The target is a DUF6922 domain-containing protein from Candidatus Beckwithbacteria, possibly represented here by a single domain. Its site combines a loop with neighbouring helices, and the binder is a nanobody. All structures and outcomes are computed, with the effect of each swap inferred from a modelled interface and never measured.

Target sequence: MIPKHLPKKFYKFFWDTPLEQLNLDTHRRYVAERLLENGNVESVVWLKKTFGKDFIIGIVKTSRSISRKTANFFHNIYNIPKEEILCFQEDFRQKHRQIWID

Starting nanobody: QVQLQESGGGLVQAGGSLRLSCAASEHIRNVYSNGWFRQAPGKEREFVAAIRVSNGSTYYADSVKGRFTISRDNAKRTQYLQMSSLKPEDTAVYYCAASARRSSGGLGPLPVYWGQGTQVTVSS

Modelled complex:
């Protein structure tokens, strides 16, 4: 079900990764974050087939490693409520600091 | 502190060639790979090429395959990007990069050292 190796056509997206140490099962979060942020359409299709749509949605909601631009793109594609996406909630911590100053 | 410095950029006519160089100011321990990226005005930085130090494997963006060649000279702490058959769409600031392992063997992303960039302009 989960393939043993990353397809070679996606190796360019992992130029800074020791591929010999990459395990697609144990490192699935890292692989997903990299492909969602830096990959192409083909790599996202592969990610969905390999790990499923719900896994991708979970990564988008909880990742601190994807940009707001990437999160917004998948918010639109998968209709993920913005309030469920962590990287859009950074203002919560800033509000807490303002209360302290007052 | 490690610094990367690019050289070899400039103005060239379409169909021409340039060789970019990137030198590190000091030895970078545990280099895993070297890379080149580029950024055109109004666009995001994009991957161009990389070379894995351990086995010399190379990777290229589809837009440059067959025209660009990345190489490395370990003795000189220098990496190169040979660009041939240049096109106006290759116009960009080119950045060299080096990715190195931290002291522990944890999986990435590994830290990346970036150069300051060199302008390449291809006129038609």

Numbering is sequential along each chain and follows no antibody scheme. Initially, target Trp15 lies against binder Ser33, Phe37, Phe47, Ala50, Ala97, Ser99 and Val112. The binder's CDR2 and framework meet target Tyr11 and Lys12, while CDR3 reaches target His27 and Tyr30. Each candidate is made from the best design so far, the parent, and compared with it. All swaps are in the binder.

## Candidate 1

The p.Ser33Lys variant is predicted to bind far less tightly than the parent. Ser33 in CDR1 touches target Trp15 and hydrogen-bonds to its backbone. With lysine, no reliable binding pose emerges, probably because a long, charged chain cannot fit this close space.

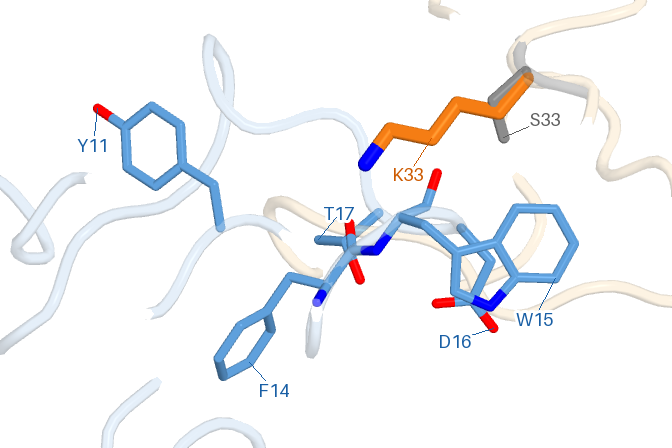
The p.Ser33Lys variant is overlaid on the parent's pose near target Trp15, with the old side chain gray, the new one orange and target residues blue. Each close-up shows one of several predicted models, with close polar atoms joined by dashes; the discussion ignores those that don't recur across predictions.

## Candidate 2

In terms of predicted binding, p.Tyr59Ile is a step backward. This CDR2 position still touches target Tyr11 and Lys12, but binder Asp62 loses its salt bridge to Lys12, and binder Tyr32 its hydrogen bond to the target Leu19 backbone. A branched hydrocarbon may be a poor neighbour for the lysine's charge.

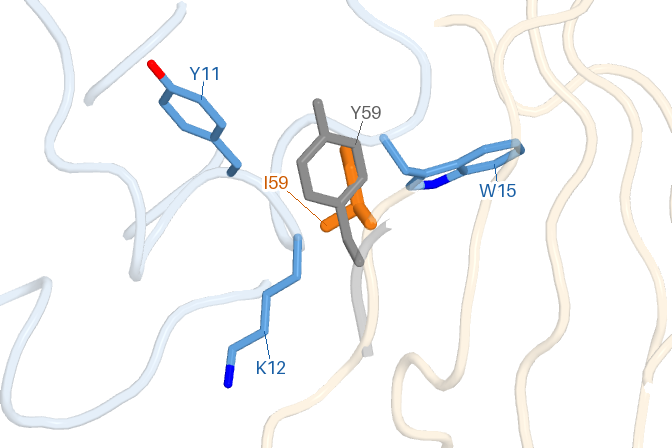
The p.Tyr59Ile swap is shown with target Tyr11, Lys12 and Trp15.

## Candidate 3

The swap p.Val112Pro weakens modelled binding. Proline keeps this CDR3 position against target Trp15, and binder Arg52 gains a hydrogen bond to the target Thr17 backbone. However, binder Leu110 loses its backbone bond to target Asp16 and its contact with Pro18, suggesting that proline's rigid ring distorts the loop.

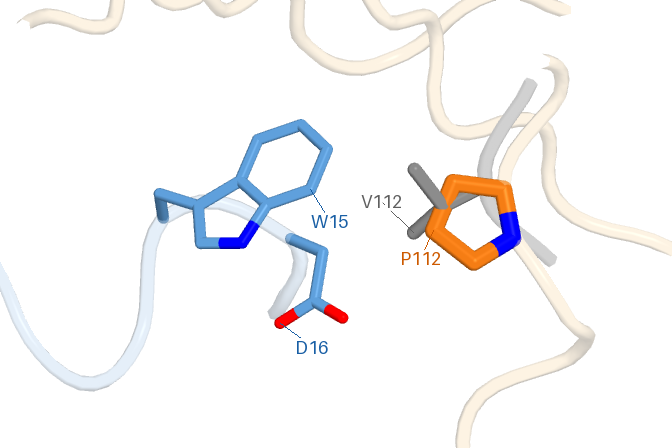
The p.Val112Pro swap is shown with target Trp15 and Asp16.

## Candidate 4

With p.Ala97Ile and p.Pro109Met, binding is expected to fall sharply. In the parent's CDR3, Ala97 touches target Trp15 and Pro109 rests against target Tyr30; the candidate has no dependable pose. Crowding of the tryptophan and loosening of the loop are both plausible causes.

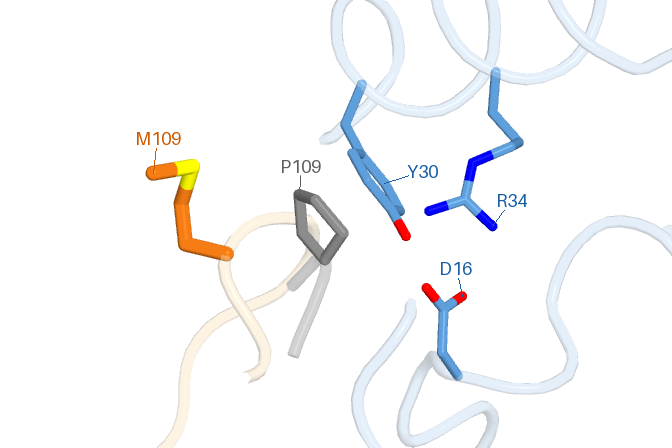
The p.Pro109Met swap is overlaid on the parent's pose near target Asp16, Tyr30 and Arg34.

## Candidate 5

For p.Leu107Tyr, the computed verdict is stabilizing for binding. Leu107 in CDR3 touches target Thr17, His27 and Tyr30, whereas tyrosine keeps only His27 and Tyr30. Its broad ring may suit these aromatic neighbours better, although the contacts alone do not explain the gain. This candidate becomes the parent.

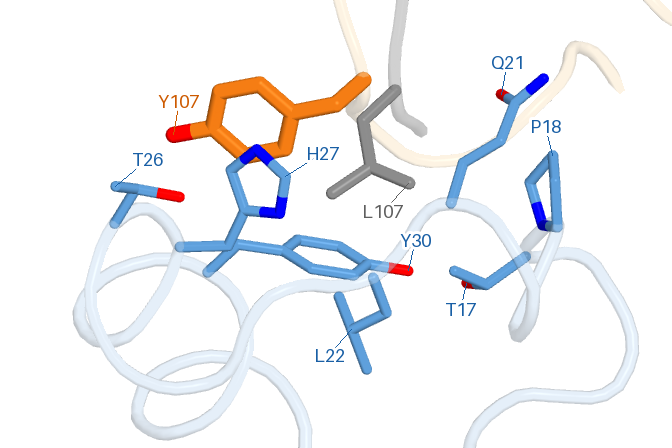
The p.Leu107Tyr swap is shown with target Thr17, His27 and Tyr30.

## Candidate 6

The variant carrying p.Gly35Tyr and p.Ser99Thr is predicted to bind much less tightly. In the parent, Gly35 in CDR1 grazes target Trp15, and Ser99 in CDR3 touches Trp15 and Asp16. The binder now docks differently, with Tyr35 against target Val41 and Thr99 disengaged. Added bulk probably takes up the space Trp15 needs.

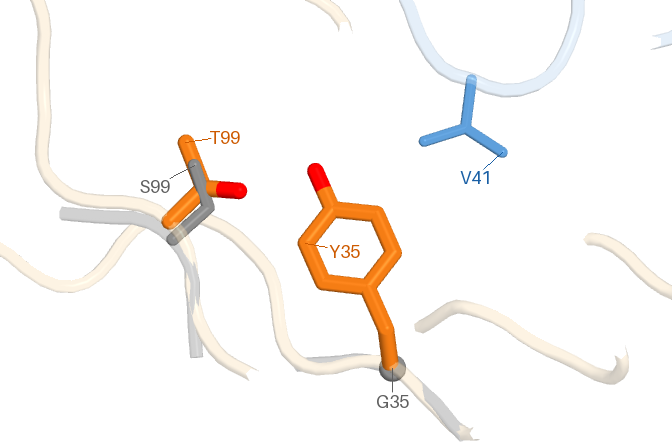
The p.Gly35Tyr and p.Ser99Thr swaps are shown with target Val41, the old binder overlaid on the new pose.

## Candidate 7

Together, p.Arg29Ser, p.Val31Ile, p.Arg52Phe and p.Tyr107Glu are neither a gain nor a loss in predicted binding. CDR1 positions 29 and 31 make no lasting contact before or after. In CDR2, Arg52's hydrogen bonds to the target Phe14 and Thr17 backbone give way to phenylalanine contact with Trp15, while contact with Leu19 persists.

Glu107 leaves target His27 and Tyr30, and binder Phe47 and Ala50 lose Trp15, though binder Val112 gains target Asp16. Gains and losses may cancel, and the parent stays.

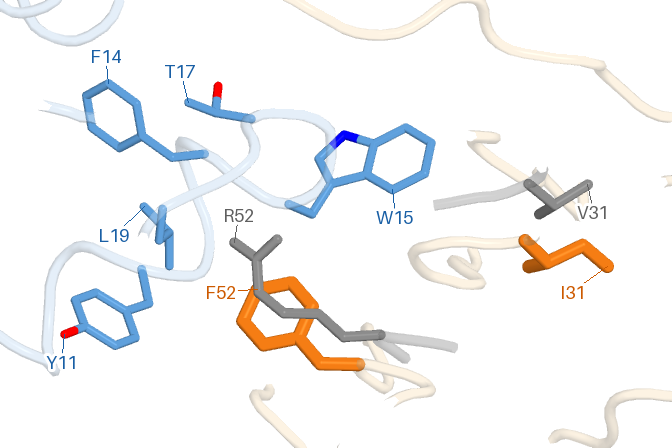
The p.Arg52Phe and p.Val31Ile swaps are shown with target Phe14, Trp15, Thr17 and Leu19.

## Candidate 8

Combining p.Gly35Arg, p.Ala50Arg, p.Ala98Tyr and p.Pro109Ser greatly weakens modelled binding, leaving no credible pose. The first three swaps put large side chains where small ones border target Trp15, and the last removes the proline against target Tyr30. Overfilling the tryptophan's pocket is a likely cause, though no swap is isolated.

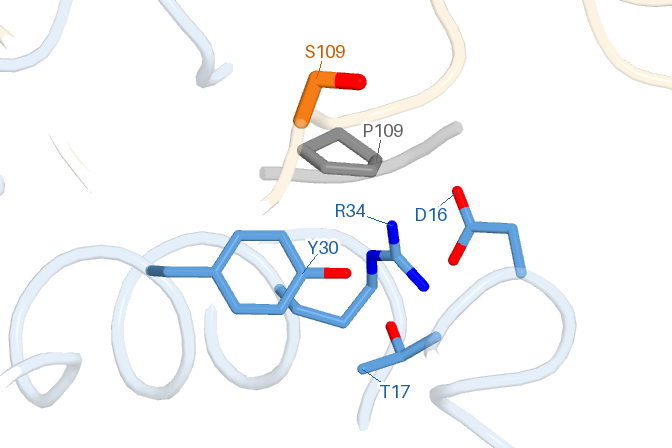
The p.Pro109Ser swap is shown with target Asp16, Tyr30 and Arg34.

## Candidate 9

Once p.Arg52Tyr and p.Ala97Arg are introduced, binding is expected to drop steeply, and the pose becomes uncertain. Tyrosine removes the arginine that bonds to the target backbone, but candidate 7 tolerates a ring there. Suspicion therefore falls more on Arg97, which brings bulk and charge beside target Trp15.

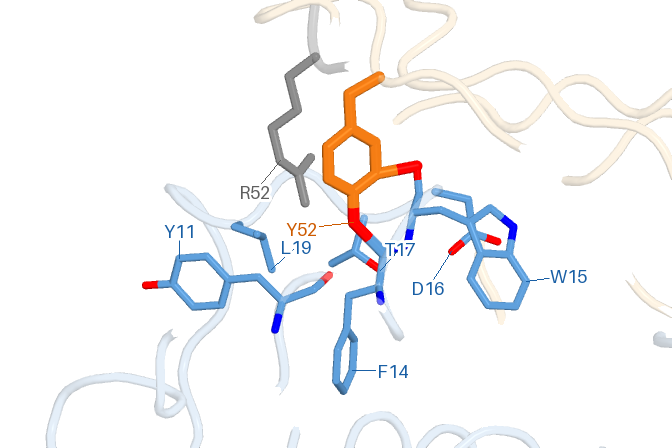
The p.Arg52Tyr swap is shown with target Phe14, Trp15, Thr17 and Leu19.

## Candidate 10

The set p.Arg52Lys, p.Ser57Asn, p.Ser103Tyr and p.Tyr107Pro is computed to be strongly destabilizing for binding. Lys52 keeps none of arginine's contacts, and positions 57 and 103 remain disengaged. Pro107 touches target Gln21, Leu22 and His27 but misses Tyr30. The pose shifts, and binder Tyr32 and Phe47 lose their respective links to target Leu19 and Lys12, so the damage may be shared.

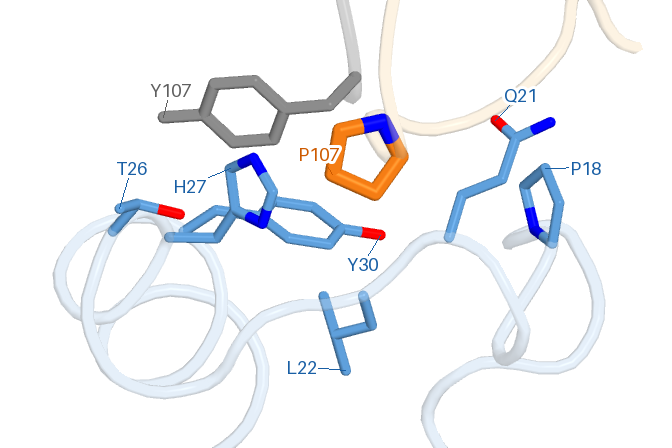
The p.Tyr107Pro swap is shown with target Gln21, Leu22, His27 and Tyr30.

## Candidate 11

The p.Ser99Pro variant is predicted to bind far more weakly than the parent. Proline still touches target Trp15 and Asp16, but the pose shifts. Binder Tyr107 gains target Thr17 and Pro18, while binder Pro109 loses Tyr30 and Leu110 loses Asp16 and Pro18. Proline's backbone constraint probably reshapes CDR3.

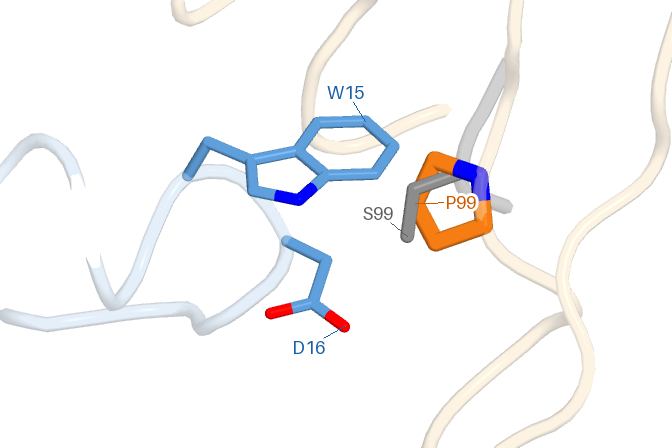
The p.Ser99Pro swap is shown with target Trp15 and Asp16.

## Candidate 12

In terms of predicted binding, p.Ser57Asp with p.Tyr59Asp is an improvement. Position 57 still makes no lasting contact, and Asp59 touches target Tyr11 and Lys12 as tyrosine does. Negative charge in CDR2 may complement the target helix bearing Lys8 and Lys12, although no new salt bridge appears. Both swaps are carried forward.

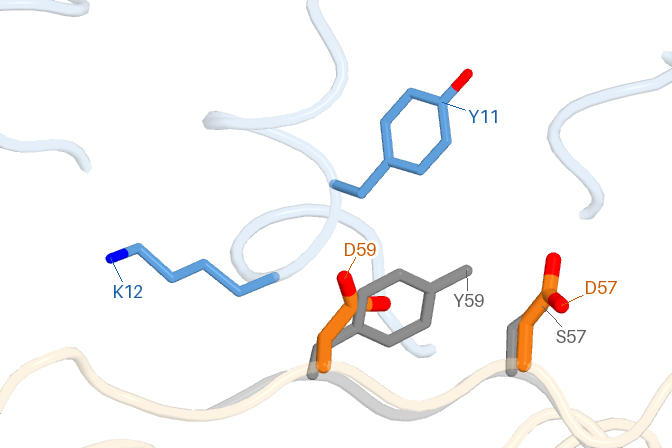
The p.Ser57Asp and p.Tyr59Asp swaps are shown with target Tyr11 and Lys12.

## Candidate 13

The swap p.Gly108Met greatly weakens modelled binding. Gly108 in CDR3 only brushes target Pro18 and Tyr30, and with methionine no trustworthy pose is found. In this parent, the loop may lack room for a side chain or rely on glycine's flexibility.

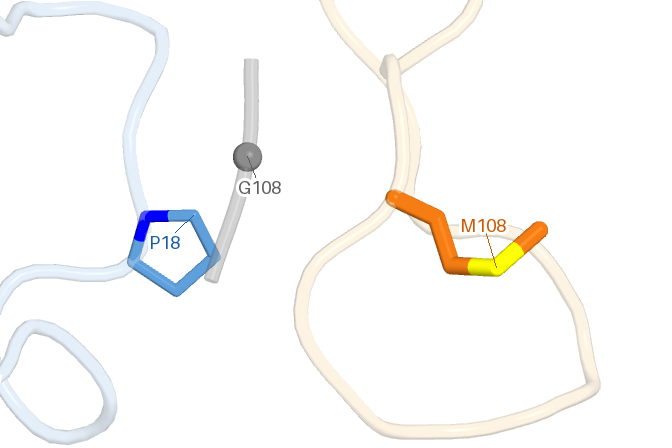
The p.Gly108Met variant is overlaid on the parent's pose near target Pro18.

## Candidate 14

With p.Ser99Gly, binding is expected to decrease sharply. Serine lies against target Trp15 and Asp16, whereas glycine only skims Trp15, and binder Leu110's new contact with Asp16 does not compensate. Position 99 seems to need a small side chain to fill the space and steady the loop.

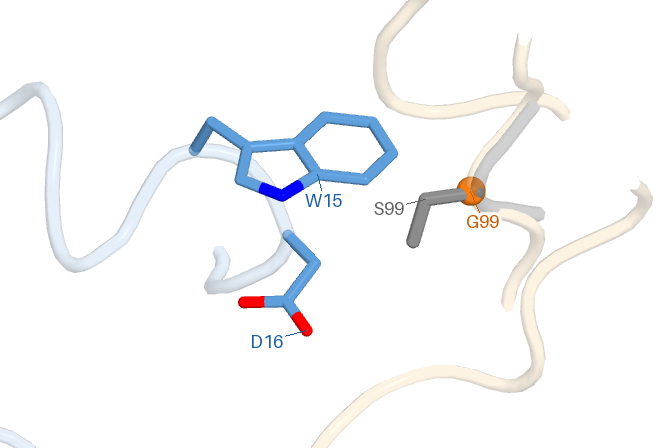
The p.Ser99Gly swap is shown with target Trp15 and Asp16.

## Candidate 15

For p.Tyr32Asn, p.Gly35Tyr, p.Tyr107Phe and p.Pro109Asp, the computed verdict is strongly destabilizing. The binder adopts another pose, in which Asn32 lacks tyrosine's hold on target Thr17, Pro18 and Leu19. Phe107 moves to target Trp15, Asp109 to Gly39 and Asn40, and Tyr35 to Val41. The echo of candidate 6 suggests that Tyr35 contributes to the displacement.

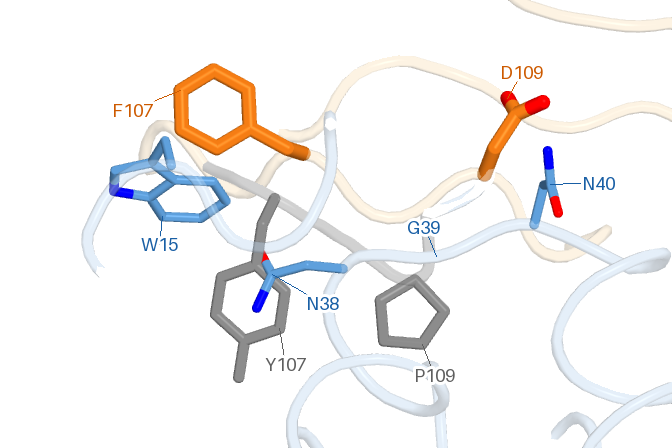
The p.Tyr107Phe and p.Pro109Asp swaps are shown with target Trp15, Gly39 and Asn40, the old binder overlaid on the new pose.

## Candidate 16

The variant with p.Asp59Trp, p.Arg101Gln, p.Gly105Thr and p.Gly108Val is predicted to bind less tightly. Trp59 keeps target Tyr11 and Lys12 but lacks the negative charge, and Gln101 forfeits the salt bridge to target Glu20. Thr105 makes no lasting contact, while Val108 gains target Thr17 and Tyr30.

Binder Arg52 takes over Glu20 at the expense of Phe14 and Leu19, and binder Glu44 loses its salt bridge to target Lys69. Poorer charge pairing may outweigh the added packing.

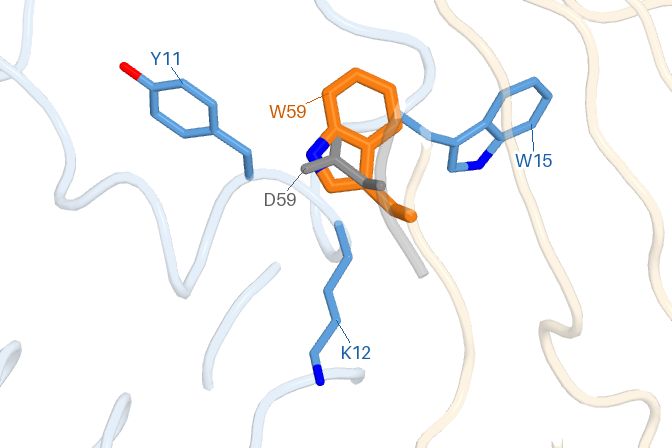
The p.Asp59Trp swap is shown with target Tyr11, Lys12 and Trp15.

## Candidate 17

The pair p.Asn30Gly and p.Gly108Met is a large step backward in predicted binding. The pose changes, bringing the previously disengaged CDR1 position 30 just within reach of target Trp15. Met108 spreads across target Thr17, Pro18, Leu22, His27 and Tyr30. Extensive contact at one residue apparently cannot repay the loss of the parent's arrangement.

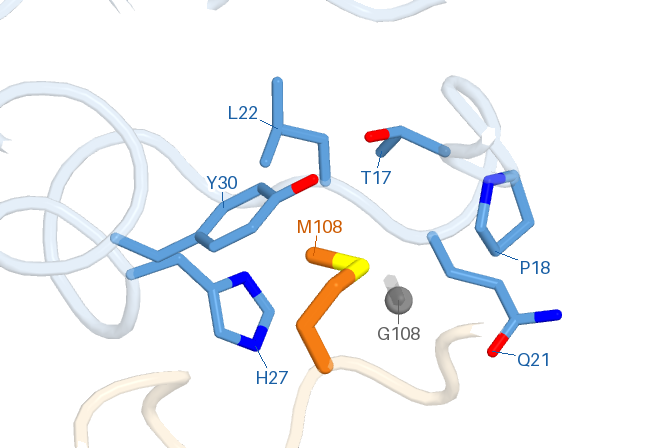
The p.Gly108Met swap is shown with target Thr17, Pro18, Leu22, His27 and Tyr30.

## Candidate 18

Together, p.Tyr32Ile, p.Ser99Ala, p.Gly108Met and p.Leu110Gly strengthen modelled binding. Ile32 gives up tyrosine's hydrogen bonds but lies along target Asp16, Thr17 and Pro18, and Ala99 retains Trp15 and Asp16. Met108 rests against target Tyr30, while Gly110 surrenders leucine's links to Asp16 and Pro18. Binder Pro109 gains Asp16, and target Lys8 gains a hydrogen bond to the binder Thr58 backbone and a salt bridge to Asp59.

Since Met108 fares badly in candidates 13 and 17, its context seems to matter. Gly110 may supply the room or flexibility it needs, but no candidate isolates this effect. All four swaps enter the parent.

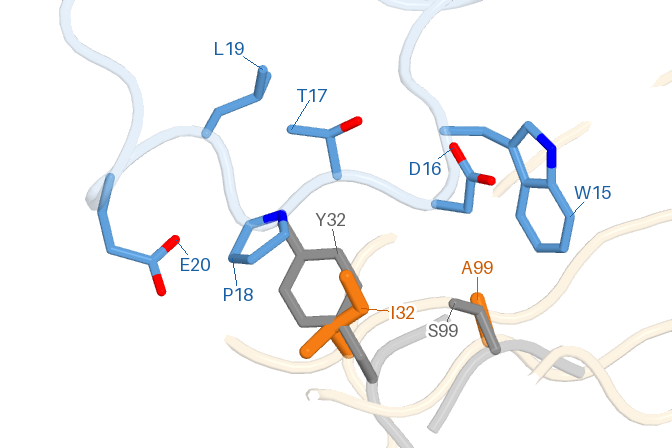
The p.Tyr32Ile and p.Ser99Ala swaps are shown with target Trp15, Asp16, Thr17 and Pro18.

## Candidate 19

With p.Ile32Tyr, p.Asp59Tyr, p.Ala99Ser and p.Tyr107Pro, binding is expected to decrease. Tyr32 restores hydrogen bonds to the target Thr17 and Leu19 backbone, and Ser99 keeps alanine's contacts. However, binder positions 58 and 59 both lose target Lys8, and Pro107 misses target Tyr30. These losses plausibly outweigh the restored bonds.

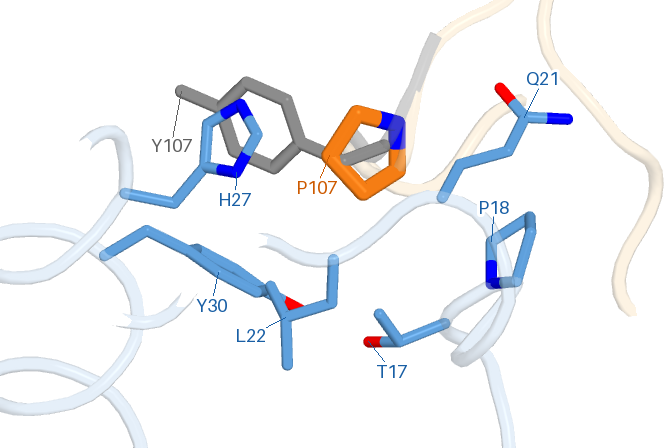
The p.Tyr107Pro swap is shown with target Gln21, Leu22, His27 and Tyr30.

## The resulting design

Candidate 18 is the best overall, with a confidently modelled interface and predicted binding far stronger than at the start. It carries p.Tyr32Ile, p.Ser57Asp, p.Tyr59Asp, p.Ser99Ala, p.Leu107Tyr, p.Gly108Met and p.Leu110Gly.

Final sequence: QVQLQESGGGLVQAGGSLRLSCAASEHIRNVISNGWFRQAPGKEREFVAAIRVSNGDTDYADSVKGRFTISRDNAKRTQYLQMSSLKPEDTAVYYCAAAARRSSGGYMPGPVYWGQGTQVTVSS

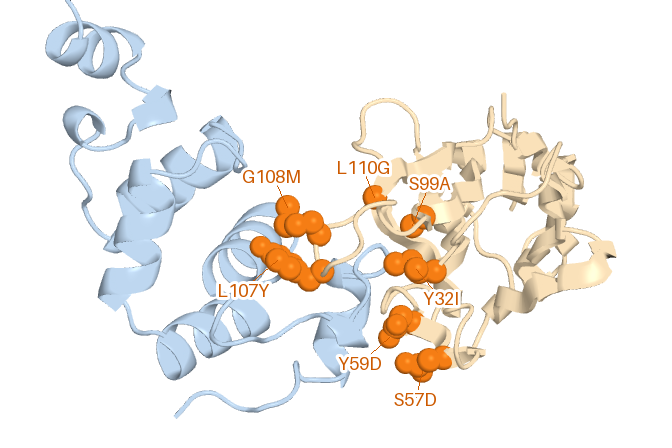
The final complex shows the target in pale blue and the binder in pale orange, with side chains that differ from the start as orange spheres.

## What the target wants

The predictions favor a close-fitting pocket for target Trp15, lined by small binder residues (Ser33, Gly35, Ala50, Ala97 and alanine or serine at 99) and the hydrophobic Phe37, Phe47 and Val112. Beside it, binder Ile32 covers target Asp16 to Pro18, and Arg52 bonds to the target backbone.

They also favor matched charges at the rim. In the final model, binder Asp57 and Asp59 pair with target Lys8, Asp62 with Lys12, Glu44 with Lys69, and Arg101 with Glu20. The target patch around His27 and Tyr30 suits tyrosine at binder position 107, with Pro109 against Tyr30.

The changes to avoid are bulk or charge in the tryptophan pocket, glycine or proline at 99, proline at 112, and probably hydrophobic replacements at 59. Methionine at 108 is favored only in the company of Ile32, Ala99 and Gly110.